# Side-chain chemistry of a helical minibinder against an archaeal flavoprotein

A protein surface that mixes oily and charged groups sets a binder two tasks at once. It must shield the nonpolar side chains from water, and it must do so without burying a charge that has no partner. The site considered here, on an archaeal FprA family A-type flavoprotein, is of this kind: methionine, tyrosine, tryptophan and valine lie among acidic and basic residues on helices and loops.

Target sequence: MVDAVVVYSTRSGSTGRMAKAVAEGLVEGGLDVKVYDLRRSIFEDFKEELEKAKAVVVGTPTHDYMPAYEVNVLLSKMEELNVKGKIGAVFGSYGWSGEAVYEVQRRMRSLGFNVVTDPLRIIEDPDEDGLRRCRELGLAIAGKVKGEAS

Starting binder, a helical chain of 65 residues: MSIEEIVREMGKEDLKEFIRIVKRAFYKNLASMEEEEGRRVYQFIIRLFRILREYLEEERREAAQ

The two are predicted to dock like this:
């Protein structure tokens, strides 16, 4: 059984380190978690888990105002899924503008996700404080999932 | 007319609106593209946006002097 899915794309590893920390927070909060690197995963292999999960957390760097290509593909393919009412959240690293996380938040809301937190943005590579904020995000999401189960 | 000349004529707010429109068009149409096509269109868009960002950054530097 899968309570939460973390999906992300990364180029330099920064968003990947954030994804690991987010997942650690979700697990600390008592959730069964799956993590997928979109550069190395086939949508058909995890789409069923996306439909079963109570929460979906998406990570992306910003590439010249855009989310990573694979994140754009994911969002388009999720139109095929029943995601309405699922808890959503977004995180990512950025160097210049960091706009991608807000674009992903908007698109997840348009798909029907309940995006419960502001996107978490970390400039460049996360330091210890940045990773702690990622774990706190995961823990907060887990609390929301458990609160909705009540 | 060069791309730089066109960009200069559009003005800052119109450039931001153009970026938003291009992003929305890409998102709306991506599902109908094959992988190679989608990736090529994406690469074109981010290269275009890099040019626009560099122009906007150049203007910011001049304003800061």
């Amino acid at each position: 059984m899968v309570d939460a899915v973390v999906v992300y794309s990364t180029r330099s590893g920064s968003t990947g380190r954030m994804a690991k920390a987010v997942a650690e927070g979700l697990v600390e909060g008592g959730l069964d978690v799956k993590v997928y690197d979109l550069r190395r995963s086939i949508f058909e292999d995890f789409k069923e888990e996306l439909e079963k999960a109570k929460a979906v957390v998406v990570g992306t760097p910003t590439h010249d105002y855009m989310p990573a290509y694979e994140v754009n593909v994911l969002l388009s393919k999720m139109e095929e899924l029943n995601v309405k009412g699922k808890i959503g959240a977004v995180f990512g690293s950025y160097g210049w503008s960091g706009e991608a996380v807000y674009e992903v938040q908007r698109r997840m809301r348009s798909l029907g996700f309940n995006v419960v937190t502001d996107p978490l943005r970390i400039i460049e590579d996360p330091d210890e404080d940045g990773l702690r904020r990622c774990r706190e995000l995961g823990l907060a999401i887990a609390g929301k999932v458990k609160g909705e189960a009540s | 007319m060069s791309i730089e000349e066109i960009v200069r004529e559009m003005g800052k707010e119109d450039l931001k609106e153009f970026i938003r429109i291009v992003k929305r068009a890409f998102y709306k149409n991506l599902a109908s593209m094959e992988e190679e096509e989608g990736r090529r269109v994406y690469q074109f868009i981010i290269r275009l946006f890099r040019i626009l960002r560099e122009y906007l950054e150049e203007e910011r530097r001049e304003a800061a002097q």

Structures and outcomes alike are computed, with each effect inferred by comparing predicted interfaces and none measured.

The starting binder meets the target through its second and third helices. Its Phe26, Tyr27, Leu30, Tyr42, Ile45, Ile46 and Phe49 cover a patch centred on target Met66 and Tyr69. Around this patch, binder Lys23 forms a salt bridge with target Glu103, binder Arg39 with target Glu70, and binder Arg50 and Arg53 with target Asp64. All mutations are in the binder, and each variant is made from and compared with the template, meaning the best design so far.

## 1. Tyr27Trp and Arg50Pro

On the matter of Tyr27Trp with Arg50Pro, predicted binding suffers severely. In the template, Tyr27 on the second helix lies against target Met66, Asn72, Glu103 and Arg107, while Arg50 on the third pairs with target Asp64. The variant cannot be placed reliably on the target.

Proline is a plausible cause, since it removes the charge and lacks the backbone hydrogen that a mid-helix residue normally donates. The bulkier tryptophan may also contribute, and the two effects cannot be separated. Neither mutation is kept.

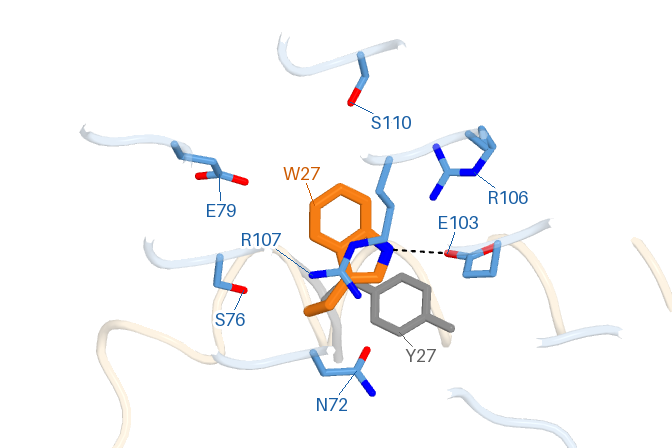
Tyr27Trp near target Asn72, Glu103 and Arg107, with the old side chain in gray, the new one in orange and target residues in blue. In every panel, a dashed line is a polar contact in that particular model; a bond that most other predictions lack is treated as absent in the text.

## 2. Glu35Ile

In this binder, Glu35Ile does not appreciably alter predicted binding. Glu35, early in the third helix, touches target Tyr69 and hydrogen-bonds to it through both side chain and backbone. Isoleucine retains the backbone bond and the packing, and adds contact with target Val73. The nonpolar gain may offset the lost side-chain bond, or neither may matter much. The template keeps Glu35.

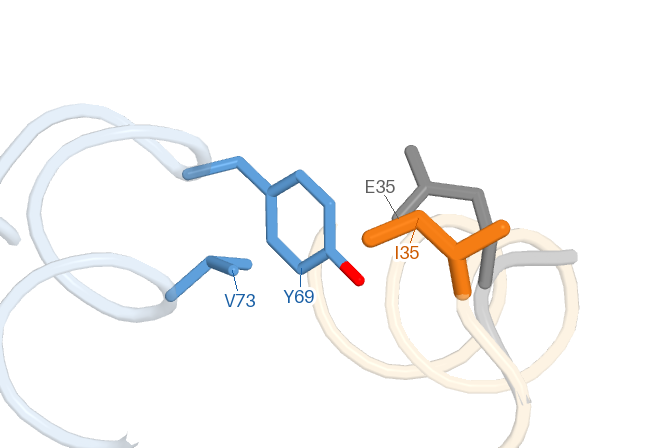
Glu35Ile beside target Tyr69 and Val73.

## 3. Glu35Ala and Arg50Lys

Together, Glu35Ala and Arg50Lys likely make the binder neither tighter nor looser than the template in the prediction. Ala35 preserves only the backbone hydrogen bond to target Tyr69. Lys50, although still positive, loses the salt bridge to target Asp64 and hardly reaches that residue. Neither original side chain therefore appears essential, at least when the replacements suit a helix. The template is unchanged.

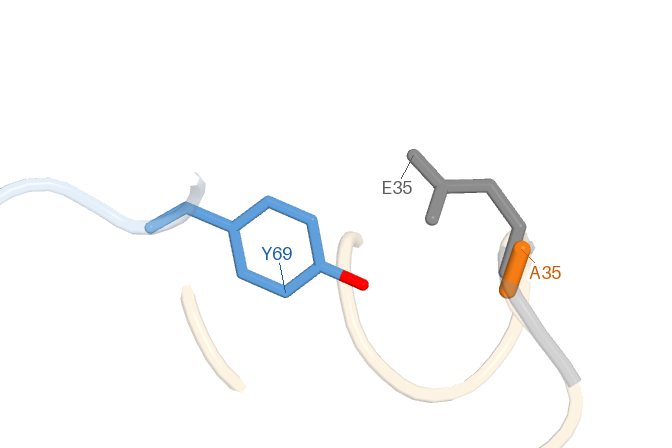
Glu35Ala beside target Tyr69.

## 4. Arg53Glu

Arg53Glu is predicted to render the binder far less potent at binding the target. Arg53, on the third helix, forms a salt bridge with target Asp64 and rests against target Tyr65 and Trp96. With glutamate there, no dependable bound arrangement emerges.

The likely explanation is that the charge reversal turns attraction to Asp64 into repulsion, while the shorter side chain offers less surface to the aromatic rings. Arg53 is retained.

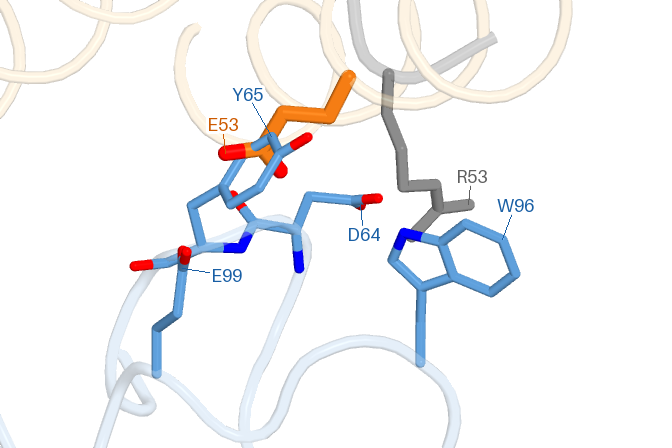
Arg53Glu, laid onto the template's pose, near target Asp64, Tyr65 and Trp96.

## 5. Arg47Phe

For Arg47Phe, the model indicates improved binding to the target. Position 47 lies on the third helix, and neither arginine nor phenylalanine makes a lasting target contact there. The changes occur elsewhere. Binder Ile46 gains contact with target His63 and Asp64, while binder Ile19 leaves target Tyr65, binder Tyr27 leaves target Asn72, and binder Glu35 loses its backbone bond to target Tyr69.

A small shift in how the helices sit may be responsible, but the contacts do not establish the cause. This variant becomes the template.

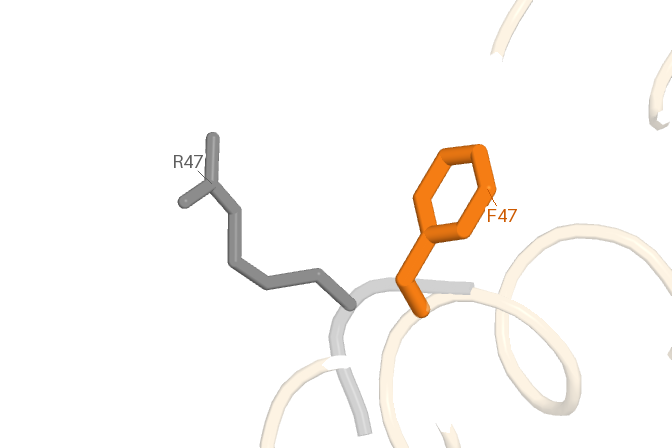
Arg47Phe, with no target residue close enough to be drawn.

## 6. Gly38Val

With Gly38Val, predicted binding suffers. Gly38, on the third helix, only grazes target Tyr69, and valine does little more, brushing Tyr69 and Val73. Nearby contacts rearrange, however. Binder Phe26 and Leu30 both lose hold of target Tyr69, binder Tyr27 moves its hydrogen bond from target Glu103 to Asn72, and Leu30 gains a backbone bond to target Ser76.

The branched side chain seems to disturb the packing around Tyr69 without supplying a substitute. Glycine stays.

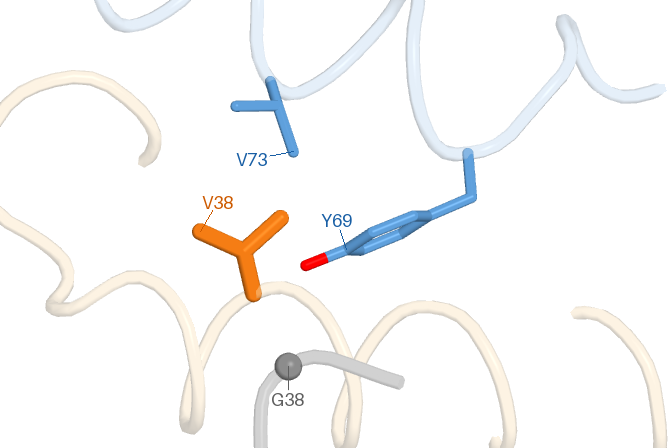
Gly38Val near target Tyr69 and Val73.

## 7. Tyr27Lys

In this binder, Tyr27Lys leaves predicted binding essentially as it was. In the current template, Tyr27 hydrogen-bonds to target Glu103 and lies against both Glu103 and Arg107. Lysine forms a salt bridge to Glu103 and maintains the contact with Arg107.

The ring thus appears dispensable. The new ion pair may yield little because charged groups are costly to remove from water and the target's positive Arg107 is close by. The mutation is not adopted.

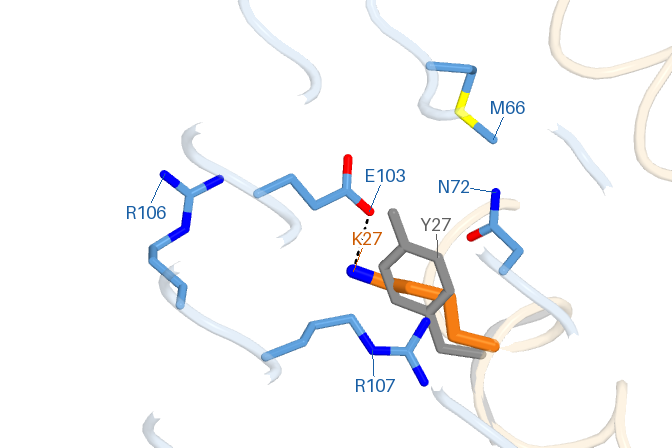
Tyr27Lys near target Glu103 and Arg107.

## 8. Phe26Glu

Phe26Glu likely makes the binder much looser than the template, according to the prediction. Phe26, on the second helix, covers target Tyr69 and Asn72, whereas glutamate finds no stable partner. Binder Leu30 also loses target Tyr69 and Val73, and binder Tyr27 loses target Arg107. New contacts, from binder Tyr27 and Tyr42 to target Asn72 and from binder Ala31 to target Lys77, do not compensate.

A carboxylate in place of the ring probably undoes a nonpolar cluster whose members support one another. The template keeps Phe26.

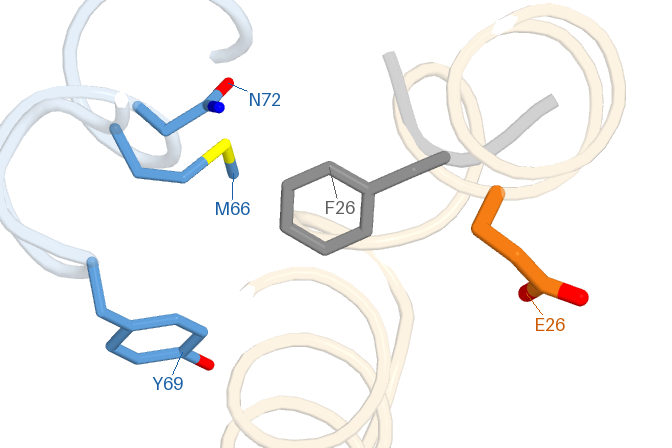
Phe26Glu near target Met66, Tyr69 and Asn72.

## 9. Glu35Arg

Glu35Arg is expected to render the binder less potent at binding the target. In this template Glu35 has only marginal contact with target Tyr69, and the same is true of arginine, so the contacts do not explain the loss. Because isoleucine and alanine are tolerated in the earlier template, the added positive charge is a more likely cause than the missing acid, perhaps through repulsion of binder Arg39 one turn away. Glu35 remains.

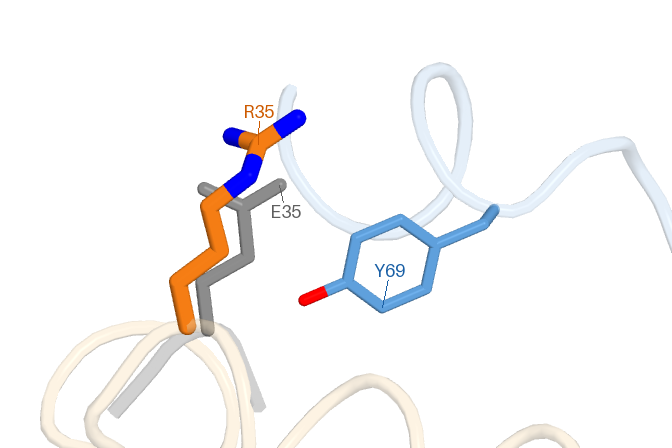
Glu35Arg beside target Tyr69.

## 10. Tyr27Leu

The modelled result of Tyr27Leu is improved binding to the target. Leucine gives up the tyrosine's hydrogen bond and packing with target Glu103, keeps the contact with target Arg107, and gains one with target Asn72.

Tyrosine and lysine both engage Glu103 and perform alike, while leucine does better without it. This suggests that a compact nonpolar fit between Asn72 and Arg107 is worth more here than a polar bond. Leu27 joins Phe47 in the template.

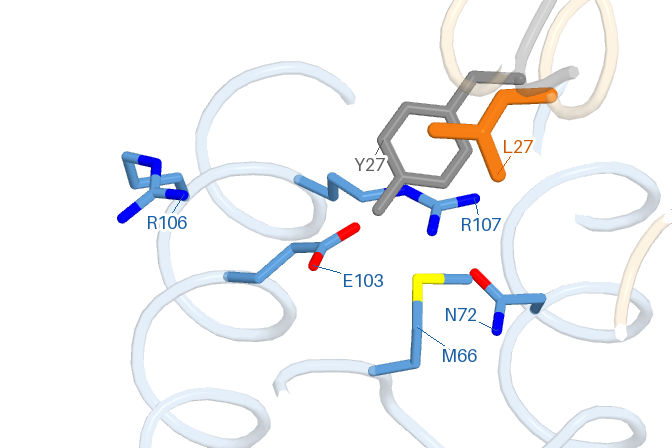
Tyr27Leu near target Asn72, Glu103 and Arg107.

## 11. Leu30Lys

On the matter of Leu30Lys, predicted binding suffers heavily. Leu30, on the second helix, sits against target Tyr69, Asn72 and Val73, and the lysine variant yields no trustworthy model of the complex. None of these target residues offers a negative charge, so the lysine's amino group would presumably be shielded from water without a counterion. Leu30 is retained.

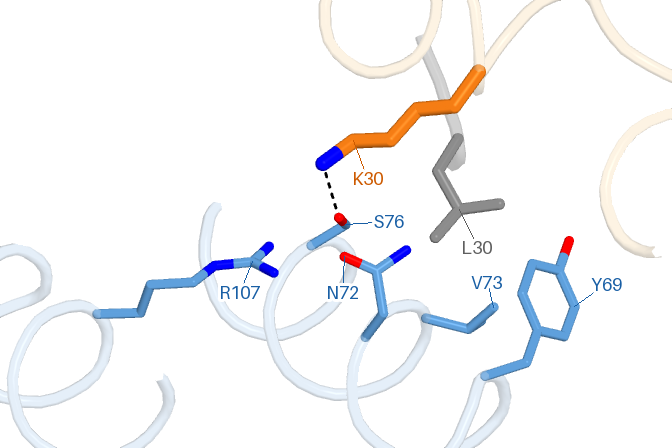
Leu30Lys near target Tyr69, Asn72 and Val73.

## 12. Tyr42Phe

In this binder, Tyr42Phe has no clear effect on predicted binding. Tyr42, on the third helix, lays its ring against target Met66, Ala68 and Tyr69, and hydrogen-bonds to the backbone of target Pro67 and Tyr69. Phenylalanine keeps the packing but has no hydroxyl to make those bonds.

The ring seems to provide most of the benefit, perhaps because the bonds largely replace those that the hydroxyl would make with water. The template keeps tyrosine.

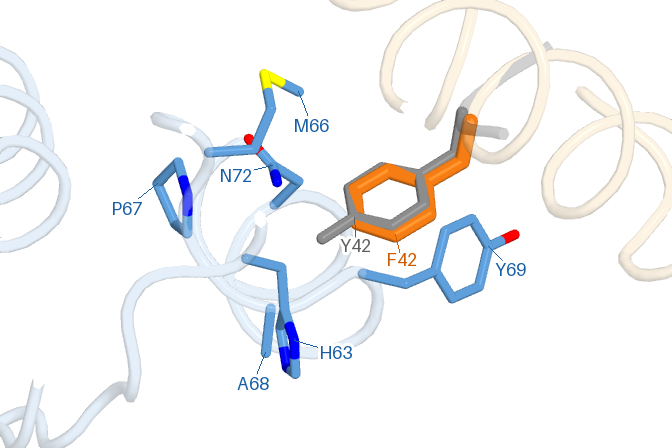
Tyr42Phe near target Met66, Pro67, Ala68 and Tyr69.

## 13. Phe26Trp and Ala31Leu

Phe26Trp with Ala31Leu likely makes the binder tighter than the template in the model. Trp26 preserves the contacts with target Tyr69 and Asn72 and also reaches target Met66. Further along the second helix, Ala31 scarcely meets target Ser76, whereas Leu31 lies against both Ser76 and Lys77.

Both mutations enlarge a nonpolar side chain and extend the covered surface, so either or both could account for the gain. The pair is carried into the template.

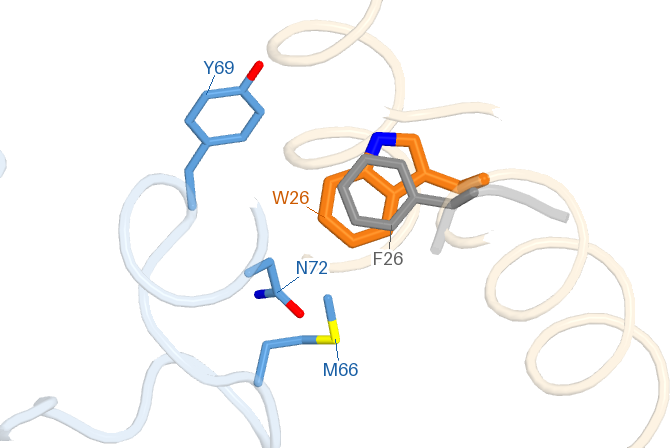
Phe26Trp near target Met66, Tyr69 and Asn72.

## 14. Ile46Val

Ile46Val is predicted to render the binder neither more nor less potent at binding the target. Valine is one methylene group smaller, yet from the third helix it touches the same target loop residues, His63, Asp64 and Met66. Either branched side chain appears sufficient, and Ile46 stays.

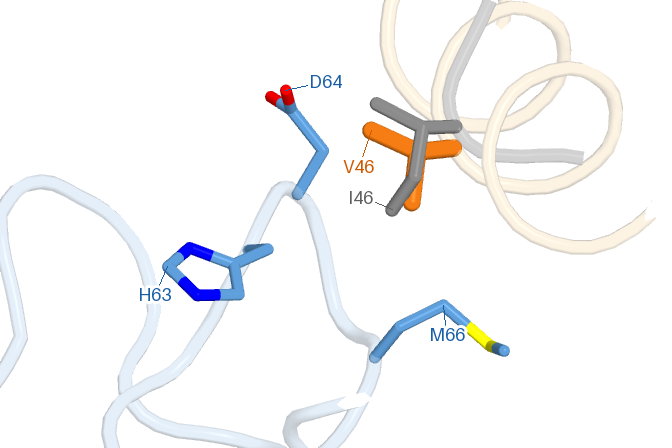
Ile46Val near target His63, Asp64 and Met66.

## 15. Ile6Leu and Arg40Ala

For Ile6Leu with Arg40Ala, the model indicates unaltered binding to the target. Position 6 is on the first helix and position 40 on the third, and neither engages the target consistently before or after mutation. Both replacements suit a helix, which fits the neutral result. Neither is adopted.

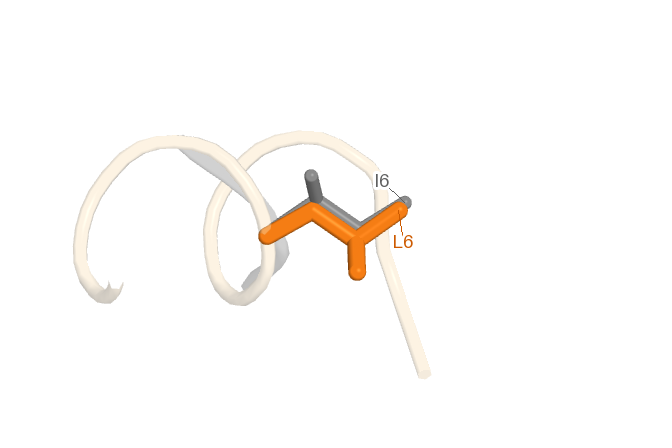
Ile6Leu, with no target residue close enough to be drawn.

## 16. Glu34Ser and Ile46Val

With Glu34Ser and Ile46Val, predicted binding is essentially unaffected. Position 34, in the loop between the second and third helices, makes no persistent target contact as either residue. Val46 again meets target His63, Asp64 and Met66, and binder Tyr42 picks up packing against target Pro67 without evident benefit. The template stands.

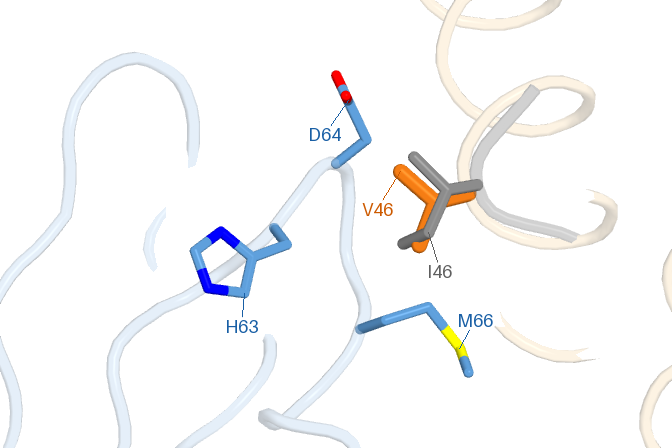
Ile46Val, in the variant with Glu34Ser, near target His63, Asp64 and Met66.

## 17. Glu62Arg

In this binder, Glu62Arg does not noticeably change predicted binding. Neither side chain holds a target contact from this position near the end of the third helix. The charge reversal is probably tolerated because, unlike that at position 53, it occurs away from the interface. Glu62 is kept.

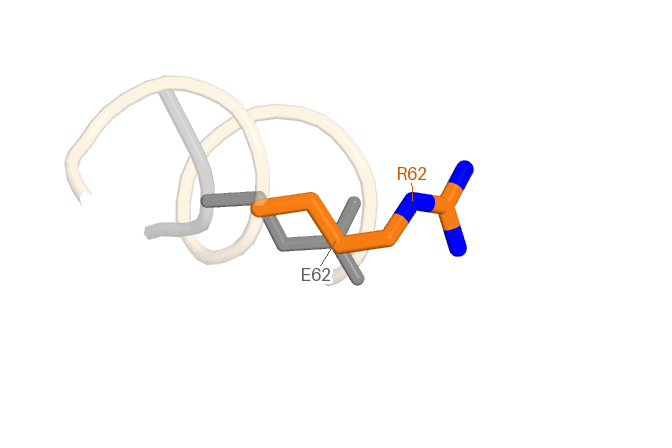
Glu62Arg, with no target residue close enough to be drawn.

## 18. Ile46Val and Leu56Arg

Ile46Val with Leu56Arg likely leaves the modelled complex neither tighter nor looser than the template's. Val46 keeps its contacts with target His63, Asp64 and Met66. Leu56, on the third helix, only skims target Tyr65 and Trp96, while Arg56 lies against Tyr65 and hydrogen-bonds to it.

Since Ile46Val alone is neutral, the new bond seems to add little, possibly because water competes for it at the edge of the site. Neither mutation is taken up.

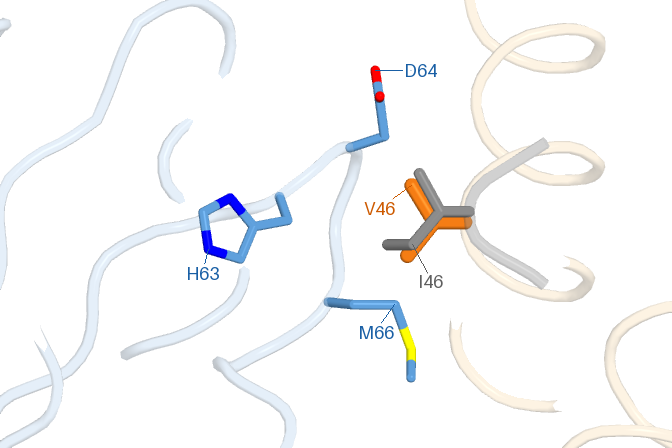
Ile46Val, in the variant with Leu56Arg, near target His63, Asp64 and Met66.

## What the target asks of a binder

The best design is variant 13, which carries Phe26Trp, Tyr27Leu, Ala31Leu and Arg47Phe. Its interface is modelled with confidence, and it is predicted to bind far better than the starting design.

Final sequence: MSIEEIVREMGKEDLKEFIRIVKRAWLKNLLSMEEEEGRRVYQFIIFLFRILREYLEEERREAAQ

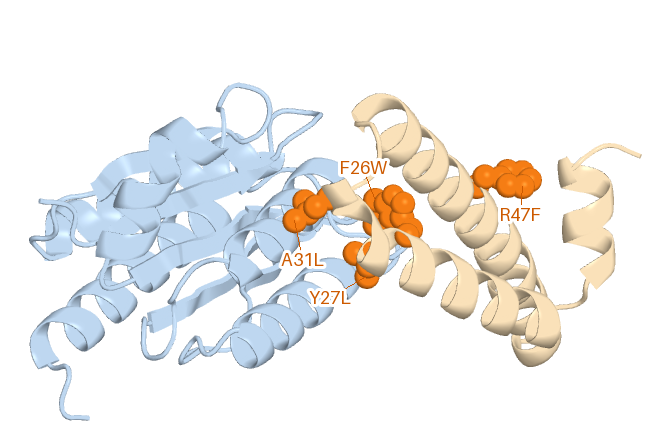
The final complex, with the target in pale blue, the binder in pale orange and the side chains that differ from the start as orange spheres.

The predictions favor a continuous nonpolar cover over target Met66, Tyr69, Asn72 and Val73, supplied by a large aromatic residue at binder position 26, leucine at 30 and an aromatic ring at 42, whose hydroxyl is optional. Leucine at 27 extends this cover to target Arg107. Leucine at 31 extends it to target Ser76 and Lys77, although its benefit is seen only together with Trp26. Isoleucine or valine serves at binder position 46, and phenylalanine is preferred to arginine at 47 for reasons that appear indirect.

At the border, the predictions favor arginine at binder position 53, facing target Asp64, whereas the salt bridge from position 50 seems dispensable. Binder Lys23 and Arg39 pair with target Glu103 and Glu70, binder Ile45 and Phe49 help cover target Met66, and binder Glu57 hydrogen-bonds to target Trp96, but no variant tests their importance.

The choices most strongly disfavored in the models are charge within the nonpolar cluster, as with glutamate at binder position 26 or lysine at 30, and an acid at 53. Valine at 38 and arginine at 35 carry smaller predicted penalties, and mid-helix proline at 50 is suspect, though never tested alone. Overall, the predictions favor well-fitted nonpolar packing over additional polar bonds, with charged side chains kept at the border and matched to opposite charges on the target.